# Reading a nanobody's interface with Vibrio TolA

The starting design is a 117-residue nanobody that sits against a mostly helical face of its target, the Vibrio cell envelope integrity protein TolA. All structures and binding effects here are computed, not measured.

Target sequence: MLRWMLAISILCTWVVHANEPMAEQQKEQKQAIERTLSPMELTFEAQRWGAIYTQLISQNLPDQSEYKGEVCRVNIRLHPSGSVRRVANLPPPPNKKSTNQELLCNDVFLTVYRLKRFPMPKQANLKEKLQNINLTVTP

Starting nanobody: QWQLVESGGGLVQAGGSLRLSCTASGFIFSDYYTGWYRQTAGNEREWVAFIFEGDITNYADSVKGRFTISRDNAKNTVYLQMNSLKPEDTAVYYCAARRWGRRRFSWGQGTPVTVSS

A model of the two together, with the target as the first chain:
């Protein structure tokens, strides 16, 4: 019964907020978009978004059972929209170069182009940083 | 059974050019990852370049700016234009193809390239 009472309260609150003027909602969203992250916040958020990008790539790779234990480093260049501009494979860590590592990196390269677009945050300085990002992808 | 047949290898002086060809029978390149690999004695095959989905290409760092991979779908043929050749490019060059999402490559017989100083 408490769960239904909380749901009713949430719905009533939502109805009141739904009648709020659109200009005020847009103003609040614009102010959040224009906020500049501090250097420490920027570093933390860039790592978090890098993990989102790595997960997106990994989820869209073809069957990776033969590449277990391999590592691919990749540089991705994005337009401000998040559209893929360029992809470059980076040298592997020392003693990790192998035929299977190169095959994984070719699949990563193609997967990034097949995704075509990556999600972008709203904060301007974070968006700028993510336009040139290095990722480490594992199967 | 489908085949890959390489041609165009030979002996060339450093600074020279060669164009390798790889013609497929029994399948159509348009749905395939197609690439060139090279091998010297006692070493694993080294990736050189690939072409996929028409115009998506990539190159190993050692050949960027010197080699160009291309495809003629009407001839079911992939080309490797090799310019500014160096003695380090001496190897047997193999054409390889696989479907996206499959592990196994089909390989050609190889075409030897020798670059003399």

Numbering runs sequentially along each chain and follows no antibody scheme.

In the binder's CDR2 loop, Phe50, Phe52, Ile56 and Asn58 together cover target Asn106, Phe109, Leu110 and Tyr113, while binder Glu53 forms a salt bridge with target Arg114. In CDR3, Arg98 pairs with target Asp107, Trp100 lies against target Pro62, Asp107, Leu110 and Arg114, and Phe105 meets target Leu103. Tyr33 of CDR1 hydrogen-bonds to target Asn106.

## CDR2 and CDR3 along the target helix

Trial 1. What happens when binder phenylalanine 52 changes to glycine and phenylalanine 105 to leucine?

Prediction: Predicted binding is about the same, and the start remains the running best. Gly52 gives up the ring's contact with target Leu110, and Leu105 only grazes target Leu103. Binder Tyr33 also loses its hydrogen bond. The contacts do not explain why these losses cost so little.

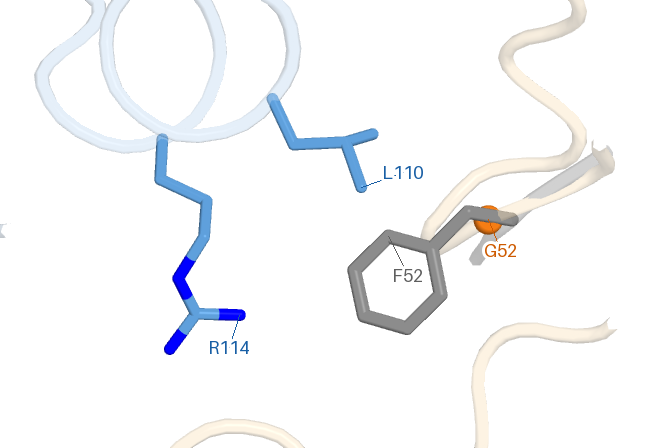
Binder phenylalanine 52 to glycine near target Leu110 and Arg114, with the old side chain gray, the new residue orange and target residues blue. Dashes in these pictures mark polar contacts in a single prediction; the text follows the consensus of the predictions, so the two can differ.

Trial 2. How does the binder fare with phenylalanine 52 to proline and asparagine 58 to threonine?

Prediction: It has much weaker predicted binding, and neither edit is kept. Phe52 rests on target Leu110 and Asn58 on target Phe109, but the variant cannot be placed reliably. Proline restricts the backbone and may distort CDR2, though either edit could be responsible.

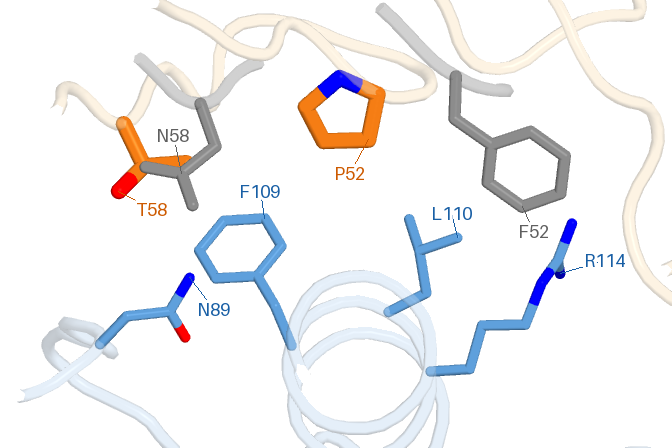
Binder phenylalanine 52 to proline and asparagine 58 to threonine, with target Asn89, Phe109, Leu110 and Arg114.

Trial 3. What follows from changing binder isoleucine 56 to methionine and tryptophan 100 to valine?

Prediction: Predicted binding is weaker, so the start stays. Ile56 lies against target Phe109 and Tyr113, and Trp100 covers a broad patch. The variant's position is uncertain, but valine may be too small to replace the ring, and flexible methionine may fit less snugly than isoleucine.

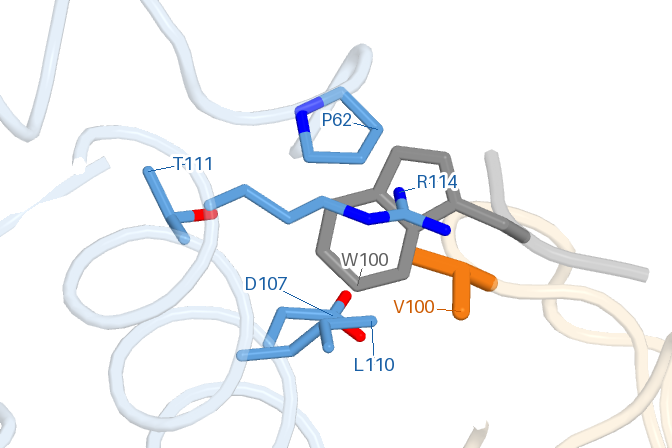
Binder tryptophan 100 to valine among target Pro62, Asp107, Leu110 and Arg114.

Trial 4. What about binder arginine 98 to histidine with arginine 103 to tyrosine?

Prediction: The pair makes predicted binding much weaker and is dropped. Arg103 only brushes target Glu66, whereas Arg98 holds a salt bridge to target Asp107. No dependable pose emerges, but histidine, shorter and usually uncharged, would probably struggle to keep that bridge.

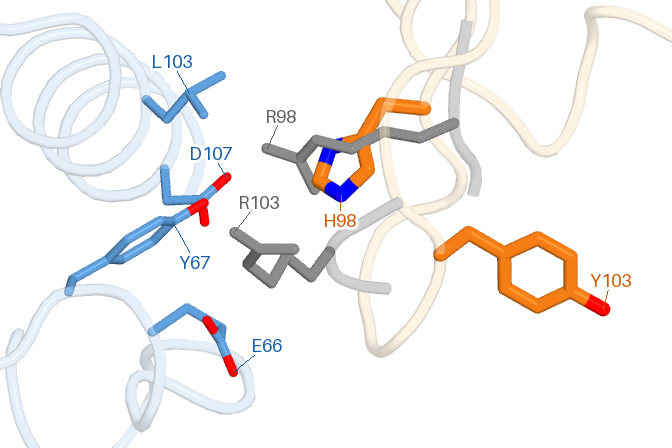
Binder arginine 98 to histidine and arginine 103 to tyrosine, laid onto the earlier design's pose beside target Glu66, Tyr67, Leu103 and Asp107.

Trial 5. What is the effect of binder tryptophan 100 to phenylalanine and arginine 103 to valine?

Prediction: Predicted binding is much stronger, and this variant becomes the running best. Phe100 keeps the tryptophan's contacts with target Pro62, Asp107 and Leu110. Where arginine hardly engages, binder Val103 nestles against target Glu66, Tyr67 and Leu103. Binder Phe52 also spreads onto target Asn106 and Phe109, although binder Tyr33 and Glu44 lose hydrogen bonds. Compact nonpolar side chains may let CDR3 seat more closely, but the two edits cannot be credited separately.

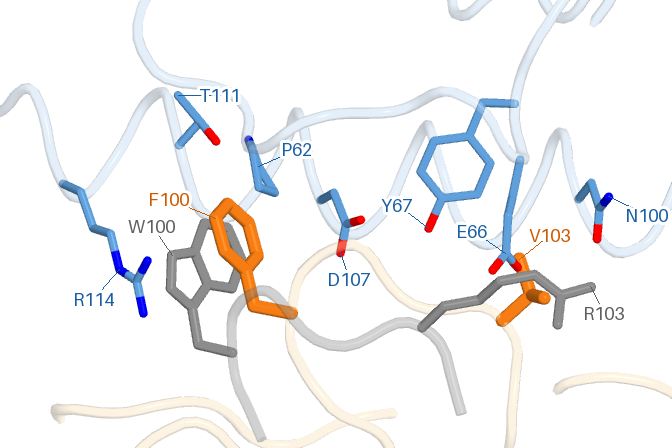
Binder tryptophan 100 to phenylalanine and arginine 103 to valine, with target Pro62, Glu66, Tyr67 and Asp107.

## Around target Asp107 and Arg114

Trial 6. How does the running best respond to glutamate 53 to glycine and arginine 98 to lysine?

Prediction: Its predicted binding becomes much weaker, and both edits are discarded. In the running best, Glu53 pairs with target Arg114, while Arg98 pairs with target Asp107, hydrogen-bonds to target Tyr67 and leans on target Leu103. The variant has no trustworthy pose. Glycine cannot make a salt bridge, and lysine probably cannot reproduce arginine's spread of hydrogen bonds.

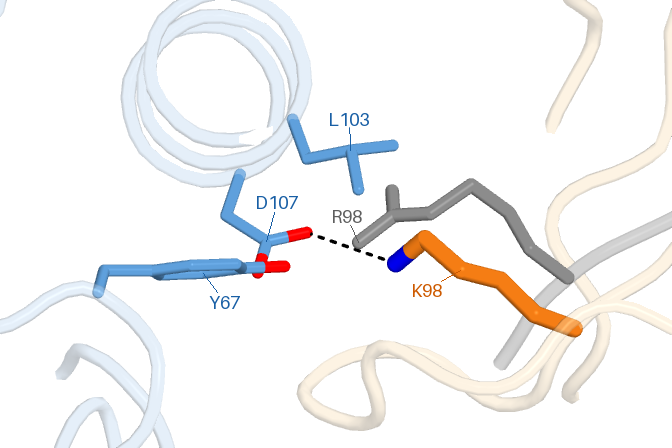
Binder arginine 98 to lysine beside target Tyr67, Leu103 and Asp107.

Trial 7. What if binder phenylalanine 52 changes to histidine and glutamate 53 to phenylalanine?

Prediction: Much weaker predicted binding leaves the running best in place. His52 still touches target Leu110 but no longer target Asn106 or Phe109. Phe53 forfeits the salt bridge to target Arg114 and finds no lasting contact, suggesting that charge serves this position better than bulk.

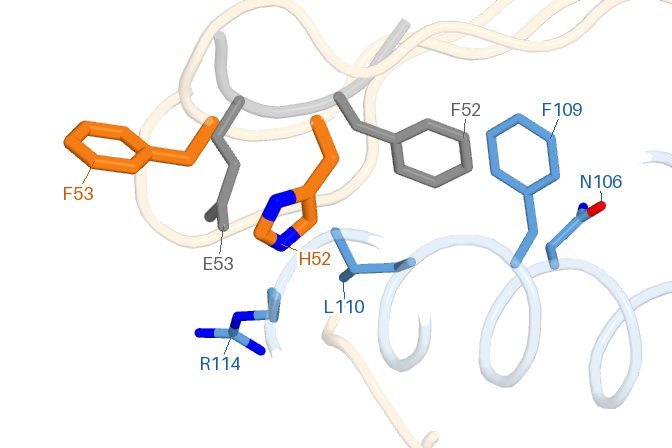
Binder phenylalanine 52 to histidine and glutamate 53 to phenylalanine, with target Asn106, Phe109, Leu110 and Arg114.

Trial 8. What comes of binder asparagine 58 to tryptophan together with arginine 98 to lysine?

Prediction: Predicted binding is much weaker, and the pair is set aside. Trp58 touches target Pro93 and Phe109 but lacks the asparagine's hydrogen bonds to target Asn89 and Asn106. Lys98 keeps the bridge to target Asp107 and loses the bond to target Tyr67. Binder Asp31 gains a salt bridge to target Arg114, which apparently does not make up for these losses.

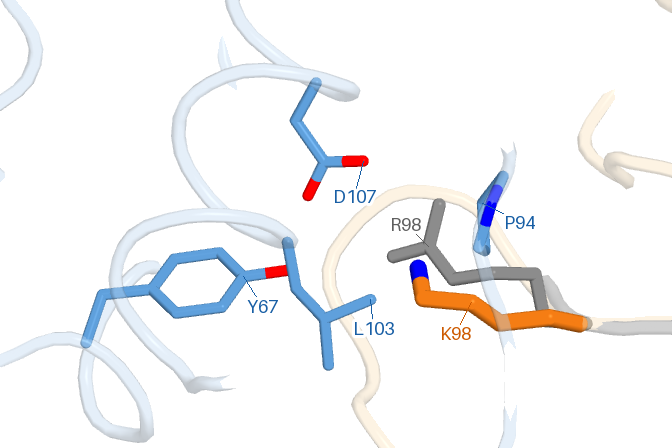
Binder arginine 98 to lysine among target Tyr67, Pro94, Leu103 and Asp107.

Trial 9. How does the binder fare with tyrosine 33 to isoleucine and arginine 104 to aspartate?

Prediction: It shows stronger predicted binding, and both edits join the running best. Tyr33 rests on target Leu110, whereas Ile33 only skims target Leu110 and Asp107. Neither residue at binder position 104 holds a steady contact. The gains appear nearby, where the backbone of binder Gly101 hydrogen-bonds to target Gln64 and binder Val103 presses against the same residue. The benefit may therefore be indirect, through the shape of CDR3.

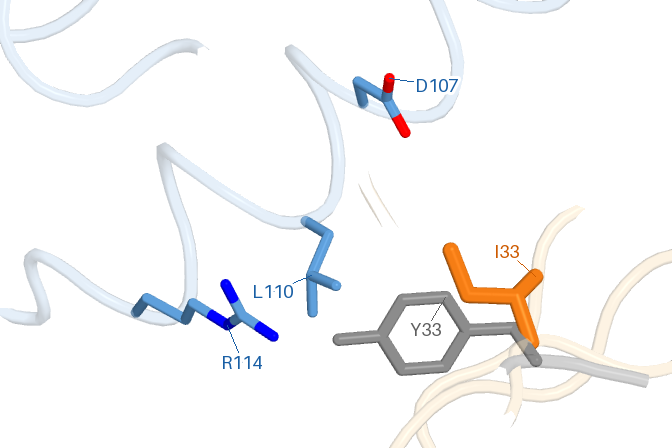
Binder tyrosine 33 to isoleucine near target Asp107, Leu110 and Arg114.

## The CDR2 patch and the CDR3 turn

Trial 10. What happens with binder phenylalanine 52 to isoleucine and asparagine 58 to threonine?

Prediction: These edits give much weaker predicted binding and are not kept. Of the ring's partners, Ile52 retains only target Leu110. Thr58 still meets target Phe109 but loses the hydrogen bonds to target Asn89 and Asn106, perhaps because its hydroxyl lacks the reach of an amide.

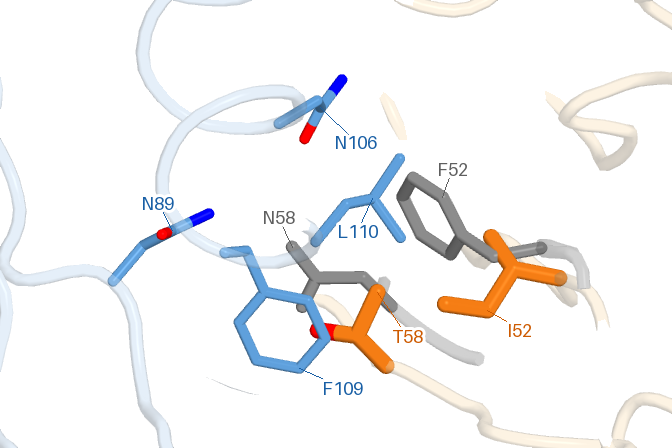
Binder phenylalanine 52 to isoleucine and asparagine 58 to threonine, with target Asn89, Asn106, Phe109 and Leu110.

Trial 11. What about binder phenylalanine 100 to glutamate and glycine 101 to lysine?

Prediction: Predicted binding is much weaker, so the running best stands. Phe100 covers target Pro62, Asp107, Leu110 and Arg114, and the backbone of binder Gly101 bonds to target Gln64 and Asp107. The variant's placement is unresolved. Glutamate may be repelled by target Asp107, and lysine may crowd the turn.

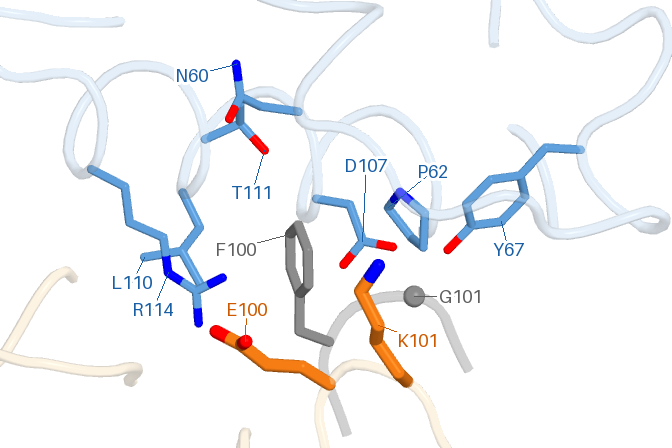
Binder phenylalanine 100 to glutamate and glycine 101 to lysine, laid onto the earlier design's pose near target Pro62, Asp107, Leu110 and Arg114.

Trial 12. What follows from binder arginine 98 to serine and glycine 101 to lysine?

Prediction: The result is much weaker predicted binding, and neither edit carries forward. The nanobody sits differently, with Ser98 hydrogen-bonding to target Arg114 and Lys101 touching target Pro62. These positions lose their links to target Gln64, Tyr67 and Asp107, which plausibly help to orient CDR3.

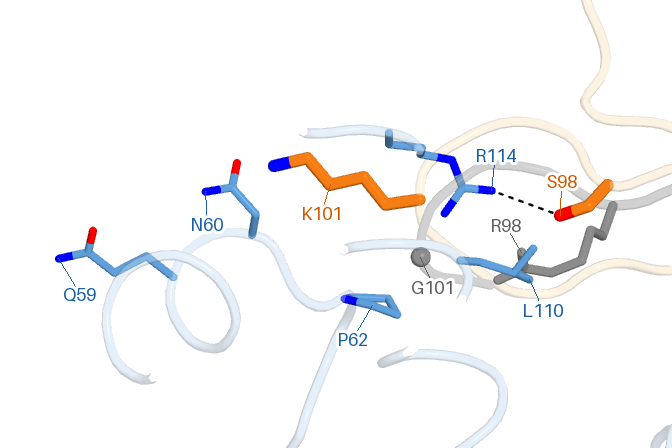
Binder arginine 98 to serine and glycine 101 to lysine, with the old binder laid onto the new pose near target Asn60, Pro62, Leu110 and Arg114.

Trial 13. What if binder isoleucine 56 changes to valine and valine 103 to arginine?

Prediction: Predicted binding turns much weaker, and the running best is unchanged. Val56 keeps the contacts with target Phe109 and Tyr113 and adds target Leu110. Binder Arg103 gains a salt bridge to target Glu66 and a hydrogen bond to target Asn100, but loses valine's packing against target Gln64 and Tyr67. Binder Phe52 also withdraws from target Asn106 and Phe109. Close packing may be worth more here than the added polar bonds.

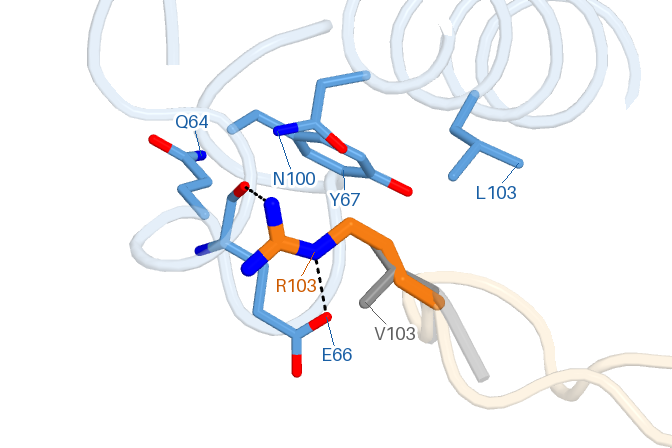
Binder valine 103 to arginine among target Gln64, Glu66, Tyr67, Asn100 and Leu103.

## Either side of target Leu110

Trial 14. What is the effect of binder asparagine 58 to phenylalanine and phenylalanine 100 to lysine?

Prediction: With much weaker predicted binding, this variant is dropped. It cannot be positioned with confidence. Phenylalanine cannot make the asparagine side chain's hydrogen bonds to target Asn89 and Asn106, and lysine is probably a poor substitute for a ring against target Pro62 and Leu110.

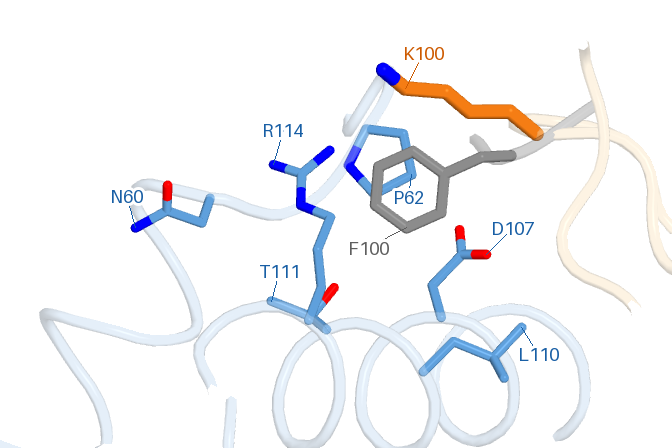
Binder phenylalanine 100 to lysine, with target Pro62, Asp107, Leu110 and Arg114.

Trial 15. What comes of binder isoleucine 56 to leucine and phenylalanine 105 to leucine?

Prediction: Predicted binding is stronger, and the running best takes both edits. Leu56 keeps the contacts with target Phe109 and Tyr113 and adds target Leu110, while Leu105 meets target Leu103 as the ring does. Leucine's shape may suit these nonpolar surfaces. However, Val56 reaches the same partners in trial 13, so the added contact alone does not settle the cause.

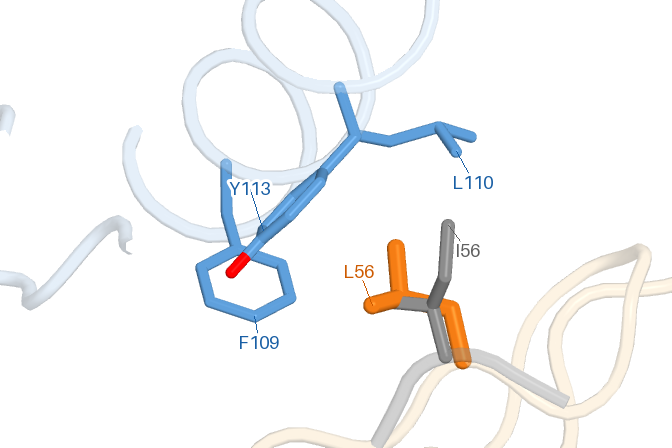
Binder isoleucine 56 to leucine beside target Phe109, Leu110 and Tyr113.

Trial 16. How does the running best respond to phenylalanine 52 to isoleucine and glutamate 53 to tyrosine?

Prediction: Its predicted binding is much weaker, and the edits are discarded. Ile52 holds target Phe109 and Leu110 but releases target Asn106. Tyr53 touches target Leu110 without replacing the salt bridge to target Arg114, and binder Asn58 loses its bond to target Asn89. These polar losses probably contribute.

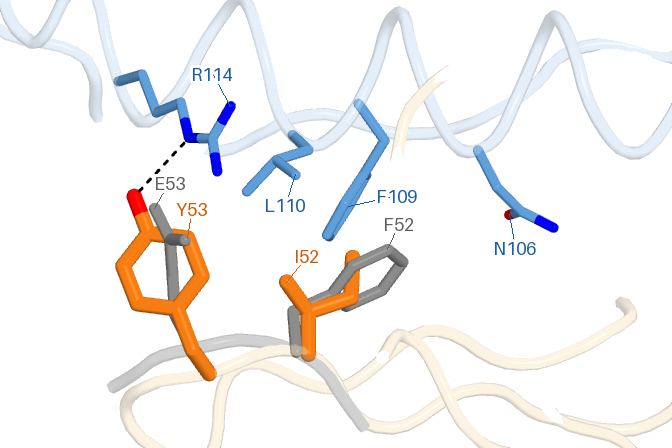
Binder phenylalanine 52 to isoleucine and glutamate 53 to tyrosine, with target Asn106, Phe109, Leu110 and Arg114.

Trial 17. What happens with binder glutamate 53 to leucine and glycine 101 to tyrosine?

Prediction: The pair yields much weaker predicted binding and is not kept. Leu53 loses the bridge to target Arg114 and has no stable partner. Tyr101 lies along target Asn60, Leu61 and Pro62 and hydrogen-bonds to target Thr111 and the target Asn60 backbone, but glycine's backbone bonds to target Gln64 and Asp107 disappear. The new contacts seem unable to compensate.

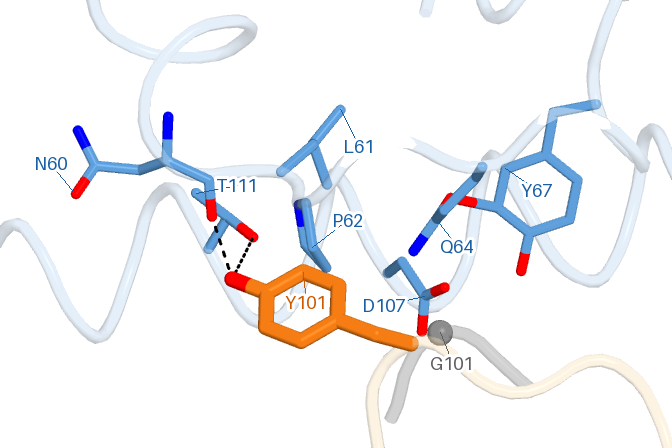
Binder glycine 101 to tyrosine among target Asn60, Leu61, Pro62, Gln64, Asp107 and Thr111.

## The whole interface

The best design overall comes from trial 15, with much stronger predicted binding than the start and a confidently modelled interface. It differs from the start by Ile33, Leu56, Phe100, Val103, Asp104 and Leu105.

Final nanobody: QWQLVESGGGLVQAGGSLRLSCTASGFIFSDYITGWYRQTAGNEREWVAFIFEGDLTNYADSVKGRFTISRDNAKNTVYLQMNSLKPEDTAVYYCAARRFGRVDLSWGQGTPVTVSS

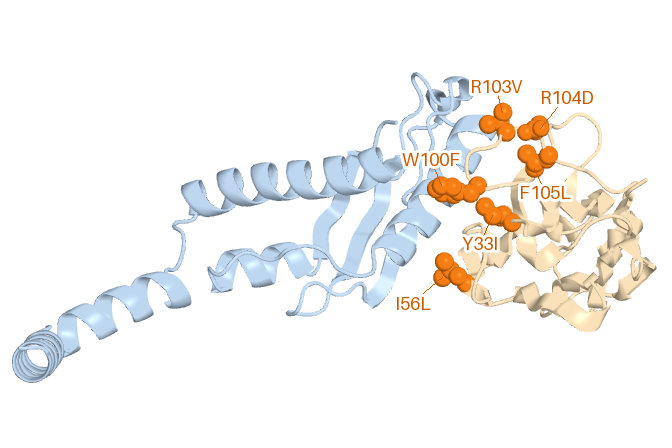
The final complex, with the target pale blue, the binder pale orange and side chains that differ from the start as orange spheres.

Every trial pairs two edits, so preferences at single positions are inferences. In CDR2, the predictions favor an acidic Glu53 opposite target Arg114, the Asn58 amide between target Asn89 and Asn106, and a nonpolar Leu56 on target Phe109, Leu110 and Tyr113. Binder Trp47, Phe50 and Phe52 supply aromatic packing around target Asn106. The case for Phe52 is less firm, since an early variant with glycine there performs about like the start.

In CDR3, the predictions favor Arg98 linking target Asp107 and Tyr67, a phenylalanine ring at 100 against target Pro62 and Leu110, and Gly101 with its backbone bonded to target Gln64 and Asp107. Modest nonpolar side chains, binder Val103 and Leu105, suit the surface around target Leu103.

The predictions argue against a charge at binder position 100, a large side chain at 101, arginine at 103, and replacing Glu53, Asn58 or Arg98, even when the substitute keeps the charge or offers new contacts.